Swapping side chains on a minibinder for shikimate kinase

Our target is shikimate kinase from Alphaproteobacteria: MKKRIVLIGMMGCGKTTIGRHLSNILELDLIDSDKLIEKDCNKKISTIFKDYGEEYFRKKEEKVILNTIKKNKNSYVLALGGGSFLNKKIQKIILDNTISFWLNTNLNLIYKRCKKSKNRPLLNKDNNNDLKKTIRNLSKIRNPEYSKANFKIDANESPEKICKKILLKIKDIN

Our starting binder is: MSDEERRRALRRAFRNFRRALDAALEGDSSELSRALRELLRAIGNLNPEQSHFADHLLEYALEQVDEVEERQKRQ

A model of the two together, with the target as the first chain:
């Protein structure tokens, strides 16, 4: 049977790491949507924003992801870039054609992964507070949409244990 | 605040952050902390339709701050 597995969640939730473990266990290709967008534009996403703005990025993101899911009828694991699931066309094609997993990670762990834990004078108390608030605000915006995924996975554990939970859900469907 | 105002504020904050980075790489890091804070707030004010690349912008900003701080430790 063809298995098209999509991992969604906030930055720092482990999509690429879990995706790599899962794709190795299942012997499937791992597709990273952000890398596809960068390859298509031959530019880093930050450069795309600087040179062309957010509207251009949204249209490119939509085109690349929709085409990938439409054209690739094989089995794969797709690690979906952070905000992509908020796009209603992307959301619909994922929900209609794939098995989606929301990697739900505690905000403190996401913050720590974004911060890197070294002493940094430029990340003073005020900047750290603003970083925490920014992550919280993004999560508030995104979690209602992420909750529409087929499955919600507690992603605060080792990659091995998280993959085991995902594999059990996939087995139960069959 | 309108969606256009949010876009303009984000682009302004990003431009100011890049200027502060350039100055910091030349030895003047006095504006970088404030520019980072303004960028973080601009990212946090995005609505859902504007937030598609927020993760990448945030990661970029933090990586650039790390590079400035690492360079300063070697001087």
């Amino acid at each position: 049977m063809k298995k098209r597995i999509v991992l969604i969640g906030m930055m720092g939730c482990g999509k690429t790491t879990i995706g790599r473990h899962l794709s190795n266990i299942l012997e499937l290709d791992l597709i990273d949507s952000d890398k596809l967008i960068e390859k298509d534009c031959n530019k880093k996403i930050s450069t795309i924003f600087k040179d062309y703005g957010e509207e251009y990025f949204r249209k490119k993101e939509e085109k690349v992801i929709l085409n990938t899911i439409k054209k690739n009828k094989n089995s794969y694991v797709l690690a979906l870039g952070g905000g992509s699931f908020l796009n209603k066309k992307i959301q619909k094609i994922i929900l209609d054609n794939t098995i989606s997993f929301w990697l739900n990670t505690n905000l403190n762990l996401i913050y720590k992964r974004c911060k890197k834990s070294k002493n940094r004078p430029l990340l003073n108390k005020d900047n750290n507070n603003d970083l925490k608030k920014t992550i919280r605000n993004l999560s508030k915006i995104r979690n209602p949409e992420y909750s529409k995924a087929n499955f919600k996975i507690d992603a605060n554990e080792s990659p091995e244990k998280i993959c085991k939970k995902i594999l059990l859900k996939i087995k139960d469907i069959n | 605040m309108s969606d256009e105002e949010r876009r303009r504020a984000l682009r302004r904050a990003f431009r100011n952050f890049r200027r502060a980075l350039d100055a910091a790489l030349e030895g003047d890091s006095s504006e970088l902390s404030r520019a980072l804070r303004e960028l973080l707030r601009a990212i946090g004010n995005l609505n859902p339709e504007q937030s598609h690349f927020a993760d990448h912008l945030l990661e970029y900003a933090l990586e650039q701050v790390d590079e400035v701080e690492e360079r300063q430790k070697r001087q």

All the structures and binding effects here are computed rather than measured, so they may be mistaken.

We begin with D66G, in the binder's third helix, which is predicted to stabilize the complex. The aspartate forms a salt bridge with target R120, while glycine hardly reaches it. However, the backbone of binder L62 now hydrogen-bonds to R120, and binder R37 gains a salt bridge with target D130. Perhaps removing the side chain lets the helices settle more favorably. This variant becomes our template, the best design so far, on which further swaps are made.

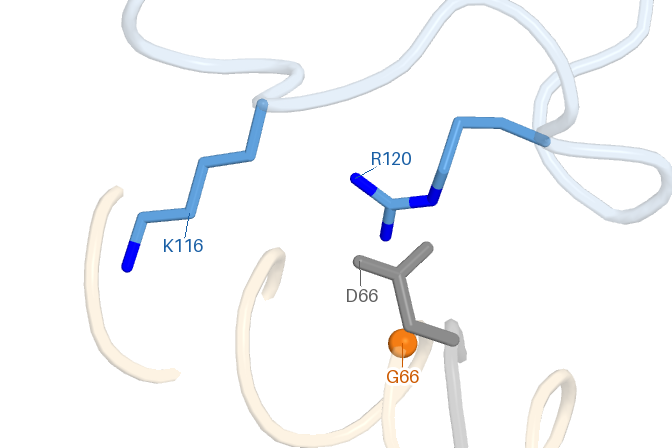
D66G near target K116 and R120, with the old side chain in gray, the new one in orange and target residues in blue. Here and below, any dashes link polar atoms that lie close in one sampled model; some don't hold up in repeat predictions, and the text doesn't count them.

Next we make H52G and F53V, early in the third helix, and predicted affinity rises. The histidine rests against target R58, L86 and N87, whereas glycine only grazes target F57 and G83. Valine keeps the phenylalanine's contacts with target F49, E54 and F57. Less bulk may ease the fit here, though we cannot credit either swap alone. Both join the template.

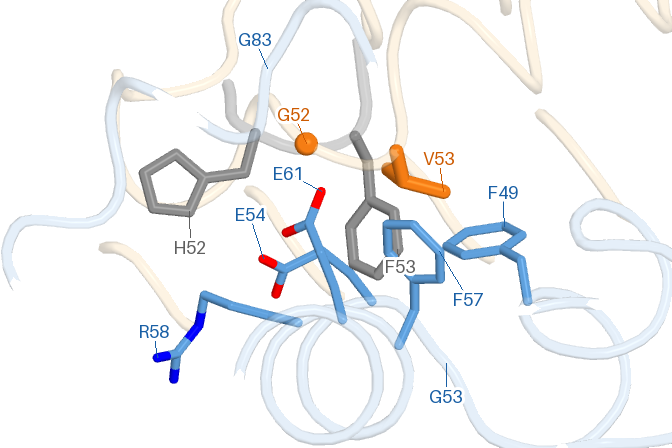
H52G and F53V, with target F49, E54, F57, R58 and G83.

E69V, toward the end of that helix, is predicted to diminish binding. The glutamate lies along target R120, P121 and L122, with a salt bridge to R120 and a hydrogen bond to the L122 backbone. Valine still touches P121 and L122 but can make neither polar interaction, which suggests that this loop prefers a longer, polar partner. We keep E69.

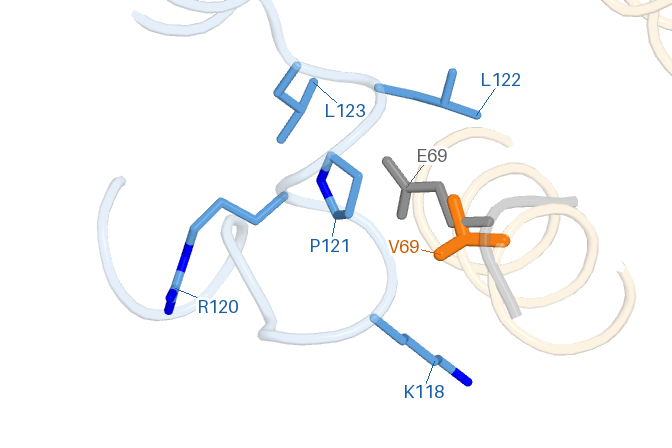
E69V beside target R120, P121 and L122.

Now take R11E, R34E, S51Q and E59R together, a combination predicted to boost binding. In the first helix, binder E11 retains the contact with target F49 and adds a hydrogen bond to the backbone of target E54. At the start of the third, S51 offers only a backbone hydrogen bond to target R142, while glutamine bonds to R142 and also reaches target G83, L86 and I141. Binder position 34 has no lasting contact either way, and position 59 stays against target M11. The new contacts at 11 and 51 are plausible contributors, and the template takes all four swaps.

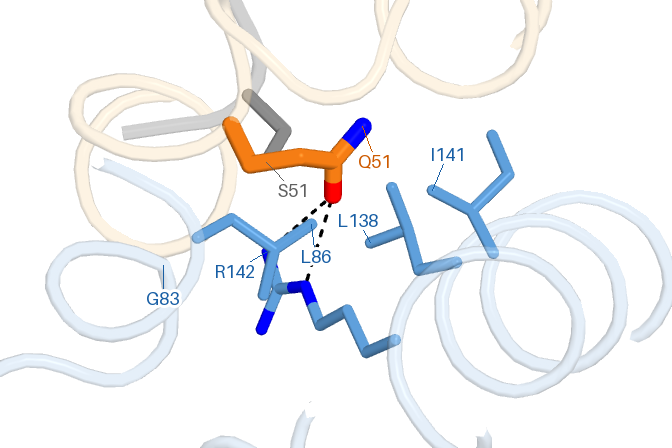
S51Q among target G83, L86, L138, I141 and R142.

With E11D, L36K, Q50P and E63H, predicted affinity falls sharply. The shorter D11 loses the backbone bond to target E54 and scarcely meets target F49. In the second helix, K36 gives up leucine's contact with target N127, and in the third, H63 loses the salt bridge to target K116. The loop proline still touches target E54. The cost may be spread over several of these losses, and we keep none of the swaps.

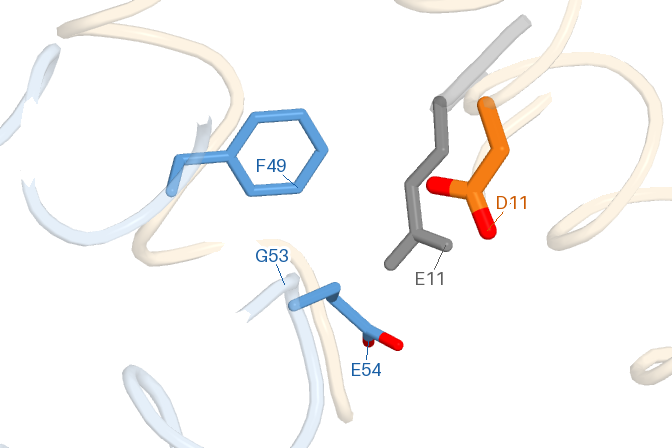
E11D near target F49, G53 and E54.

The third-helix pair A54S and L57M is predicted to destabilize the complex severely. Serine stays against target L138 and adds a hydrogen bond to target R142, while methionine keeps target F49 and adds target S46. These contacts don't explain the result. A hydroxyl may be costly to bury, or a flexible methionine may fit less well than leucine, but the template stays as it is.

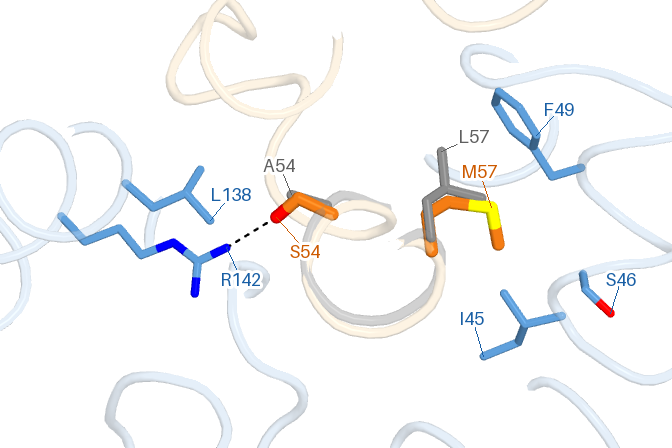
A54S and L57M, with target S46, F49, L138 and R142.

When we combine S29A and D55E, predicted affinity falls. Binder S29, in a loop, only brushes target L122, and alanine makes no lasting contact. In the third helix, E55 preserves the aspartate's bonds to target R142 and the M11 backbone, and gains bonds to target K15 and the G82 backbone. It also brings its negative charge close to target D34, which might offset those gains. Neither swap is retained.

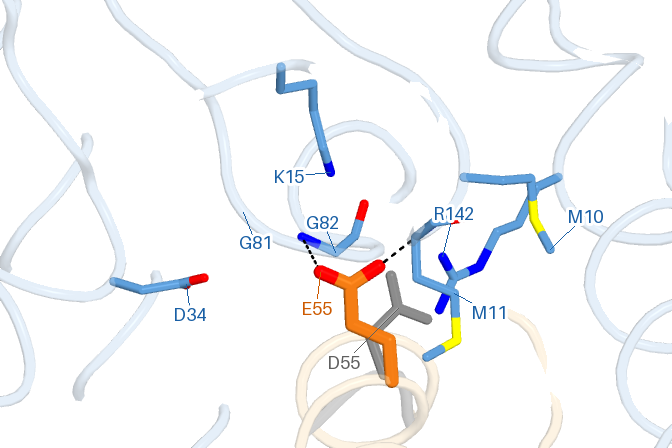
D55E among target M11, K15, D34, G82 and R142.

Pairing D55E with F14A is predicted to diminish binding greatly. E55 again reaches target K15, this time with no close approach to target D34, so that repulsion cannot explain both results. In the first helix, alanine loses the phenylalanine's contacts with target F49 and K50, and binder E11 lets go of target F49 and E54. Loosening of this helix probably accounts for the larger drop. The template is unchanged.

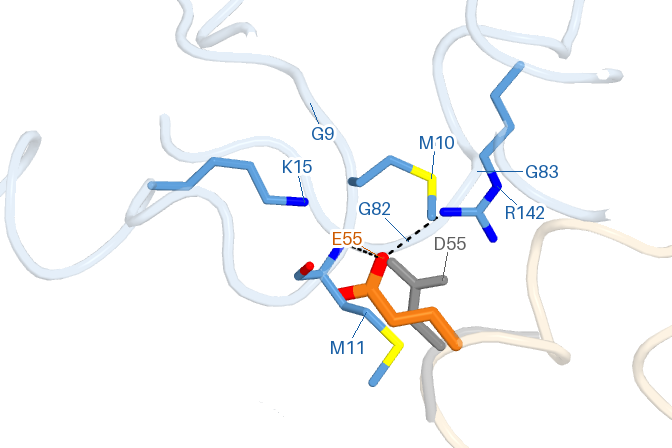
D55E with target M11, K15, G82 and R142.

E11N with E63P is predicted to destabilize the complex substantially. Asparagine loses the contact with target F49 and the backbone bond to target E54. Proline removes the salt bridge to target K116 and, lacking a backbone NH, may also distort the third helix. Once again these two positions change together, so we cannot separate their effects. Both glutamates stay.

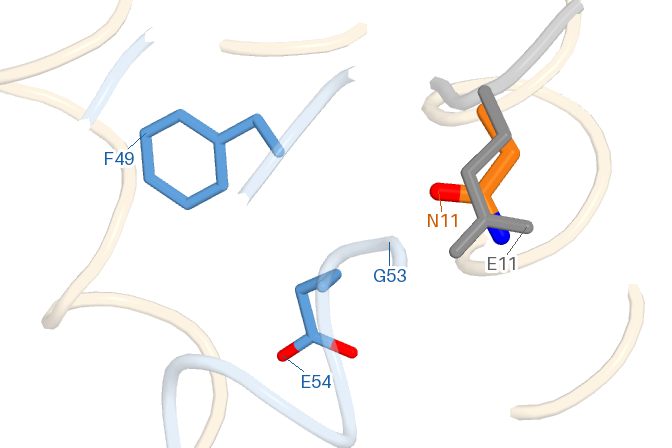
E11N beside target F49, G53 and E54.

The single swap H56N, in the third helix, leaves predicted affinity about the same. Like histidine, asparagine hydrogen-bonds to target D34 and touches target I45, though it no longer packs against D34. A smaller polar group seems able to do the job. With no clear gain, we keep H56.

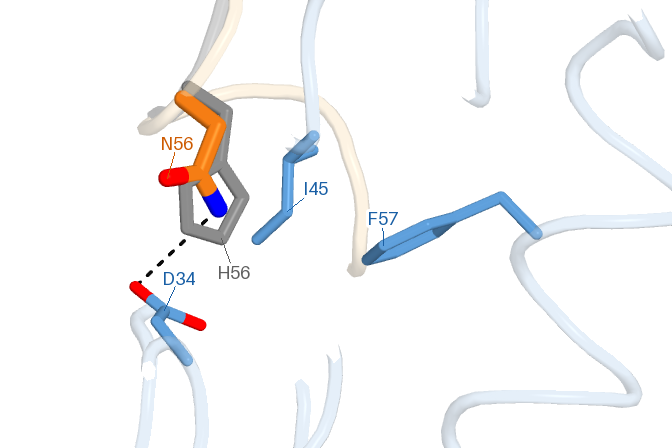
H56N with target D34, I45 and F57.

For Q51T with E69D, predicted affinity falls. Threonine still hydrogen-bonds to target R142, but it touches target L138 in place of G83, L86 and I141. Aspartate keeps the bond to the backbone of target L122 and loses the salt bridge with target R120. Both side chains are shorter, so either may lack the necessary reach. We carry neither forward.

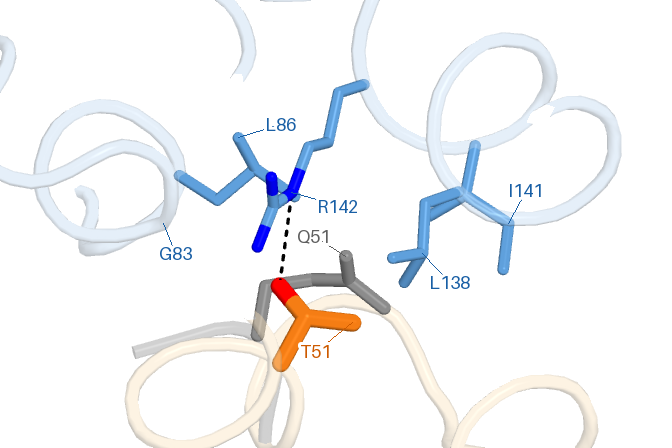
Q51T among target G83, L86, L138, I141 and R142.

R37Y and G52T together are predicted to diminish binding. From the second helix, the arginine forms salt bridges with target D126 and D130, whereas neutral tyrosine merely rests on D130. Threonine presses against target F57 and E61, where glycine leaves room, and binder Q51 loses touch with target G83. Lost charge pairing, crowding or both could be responsible, and the template stands.

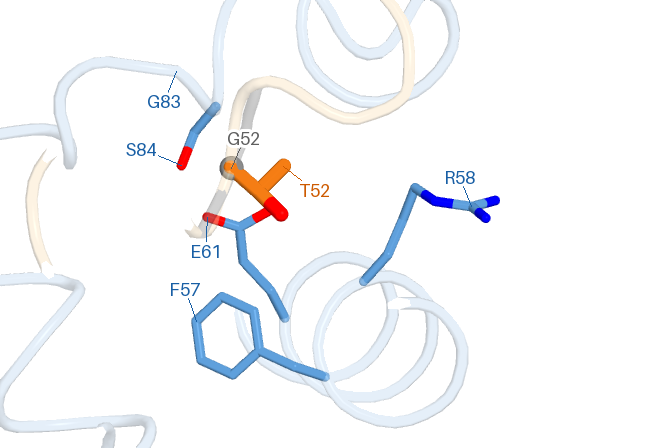
G52T near target F57, E61 and G83.

L10F with R37Q is predicted to destabilize the complex. In the first helix, phenylalanine meets target E54 instead of leucine's partner, target F49, and neighboring binder E11 loses its hold on both. Glutamine replaces the arginine's salt bridges with a hydrogen bond to target D130. This is consistent with that acidic patch preferring a positive charge, although the disturbed first helix could also explain it. We keep L10 and R37.

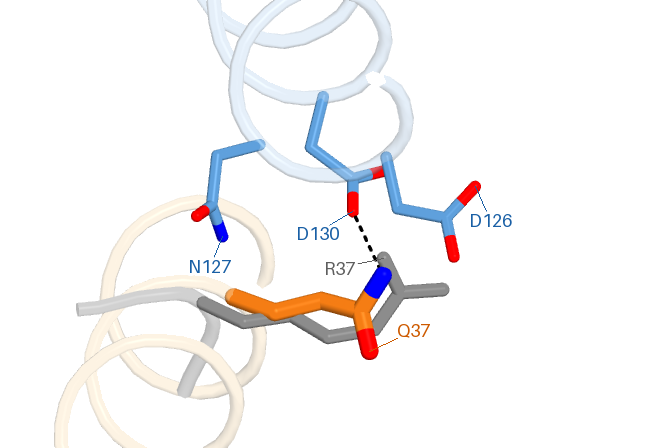
R37Q with target D126, N127 and D130.

With Q51V alone, predicted affinity falls steeply. Valine touches target L86 and L138 and bonds to target R142 through its backbone, but it gives up target G83 and I141 and has no polar side chain to offer. Since threonine also loses those neighbors, the position seems to reward glutamine's combination of length and polarity. Q51 remains.

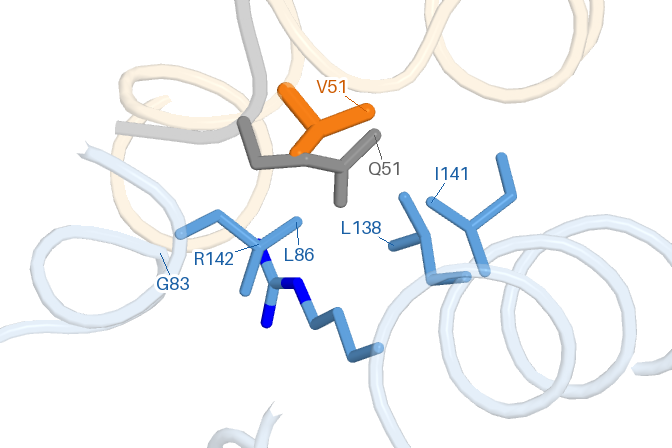
Q51V among target G83, L86, L138, I141 and R142.

E69Q is predicted to leave binding essentially unchanged. Glutamine loses the salt bridge to target R120 but still lies against it, touches target L123, and hydrogen-bonds to the backbone of target P121 instead of L122. The charge therefore looks dispensable. Set beside valine and aspartate, this suggests that what counts is a long side chain able to bond to the loop. The template keeps E69.

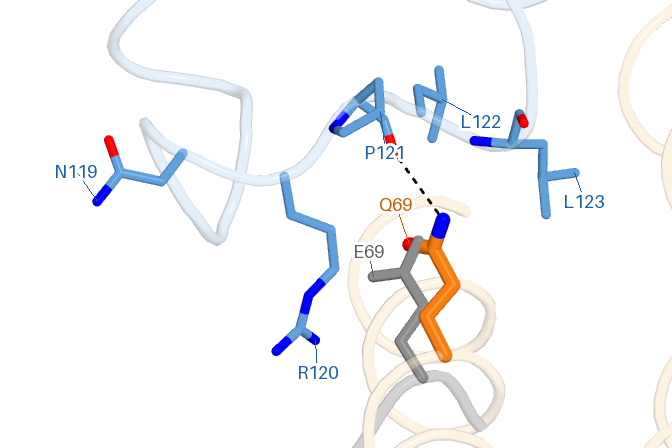
E69Q along target R120, P121, L122 and L123.

V65I, in the third helix, makes little difference to predicted affinity. Isoleucine keeps valine's contact with target L122 and extends to target L123, while binder R37 packs less against target D130. Either hydrophobic side chain appears acceptable here, and we stay with valine.

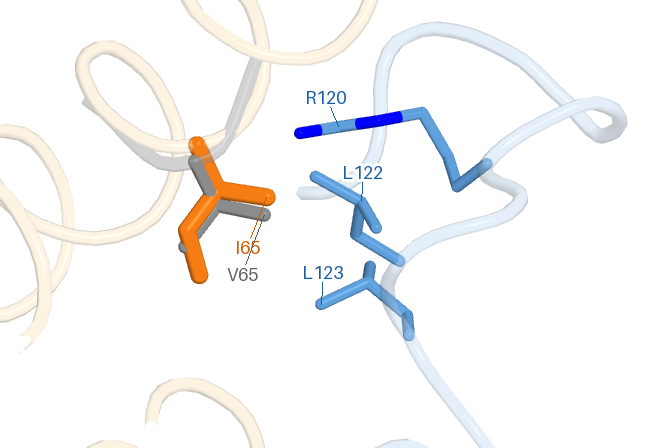
V65I beside target R120, L122 and L123.

Our best design, then, carries R11E, R34E, S51Q, H52G, F53V, E59R and D66G. Its interface is modelled with confidence, and it is predicted to bind far better than the starting design. Its sequence is: MSDEERRRALERAFRNFRRALDAALEGDSSELSEALRELLRAIGNLNPEQQGVADHLLRYALEQVGEVEERQKRQ

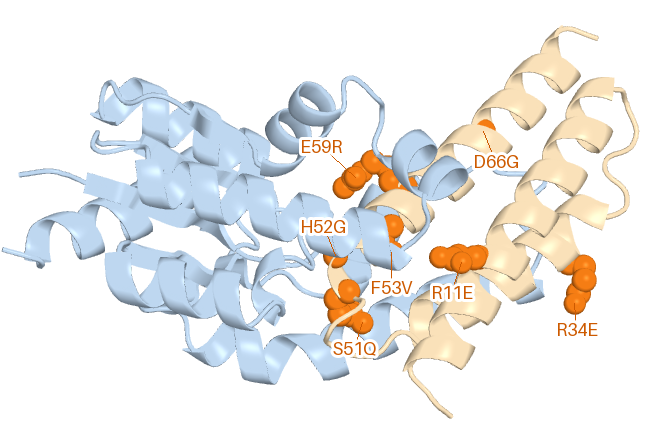
The whole final complex, with the target in pale blue, the binder in pale orange and side chains that differ from the start as orange spheres.

So what does this target want? The predictions favor hydrophobic cover for target F49, supplied by binder L10, F14, V53 and L57, with binder E11 reaching the nearby target backbone. They favor small residues at binder positions 52 and 66, and a long, polar glutamine at 51, between target G83, L86, I141 and R142. The best model also pairs binder D55 with target R142, binder R37 with target D126 and D130, and binder E63 with target K116. Support for many of these individual choices comes only from combined swaps.

Some positions allow latitude in the predictions: histidine or asparagine at binder 56 facing target D34, valine or isoleucine at 65 against target L122, and glutamate or glutamine at 69 along the target's R120 loop. The clearest thing to avoid is valine at 51 or 69. More tentatively, the predictions argue against shortening 11 or 14, lengthening 55, removing the charge at 37 or 63, and combining serine at 54 with methionine at 57. They favor side chains of suitable length and polarity, and an added contact does not by itself mean higher predicted affinity.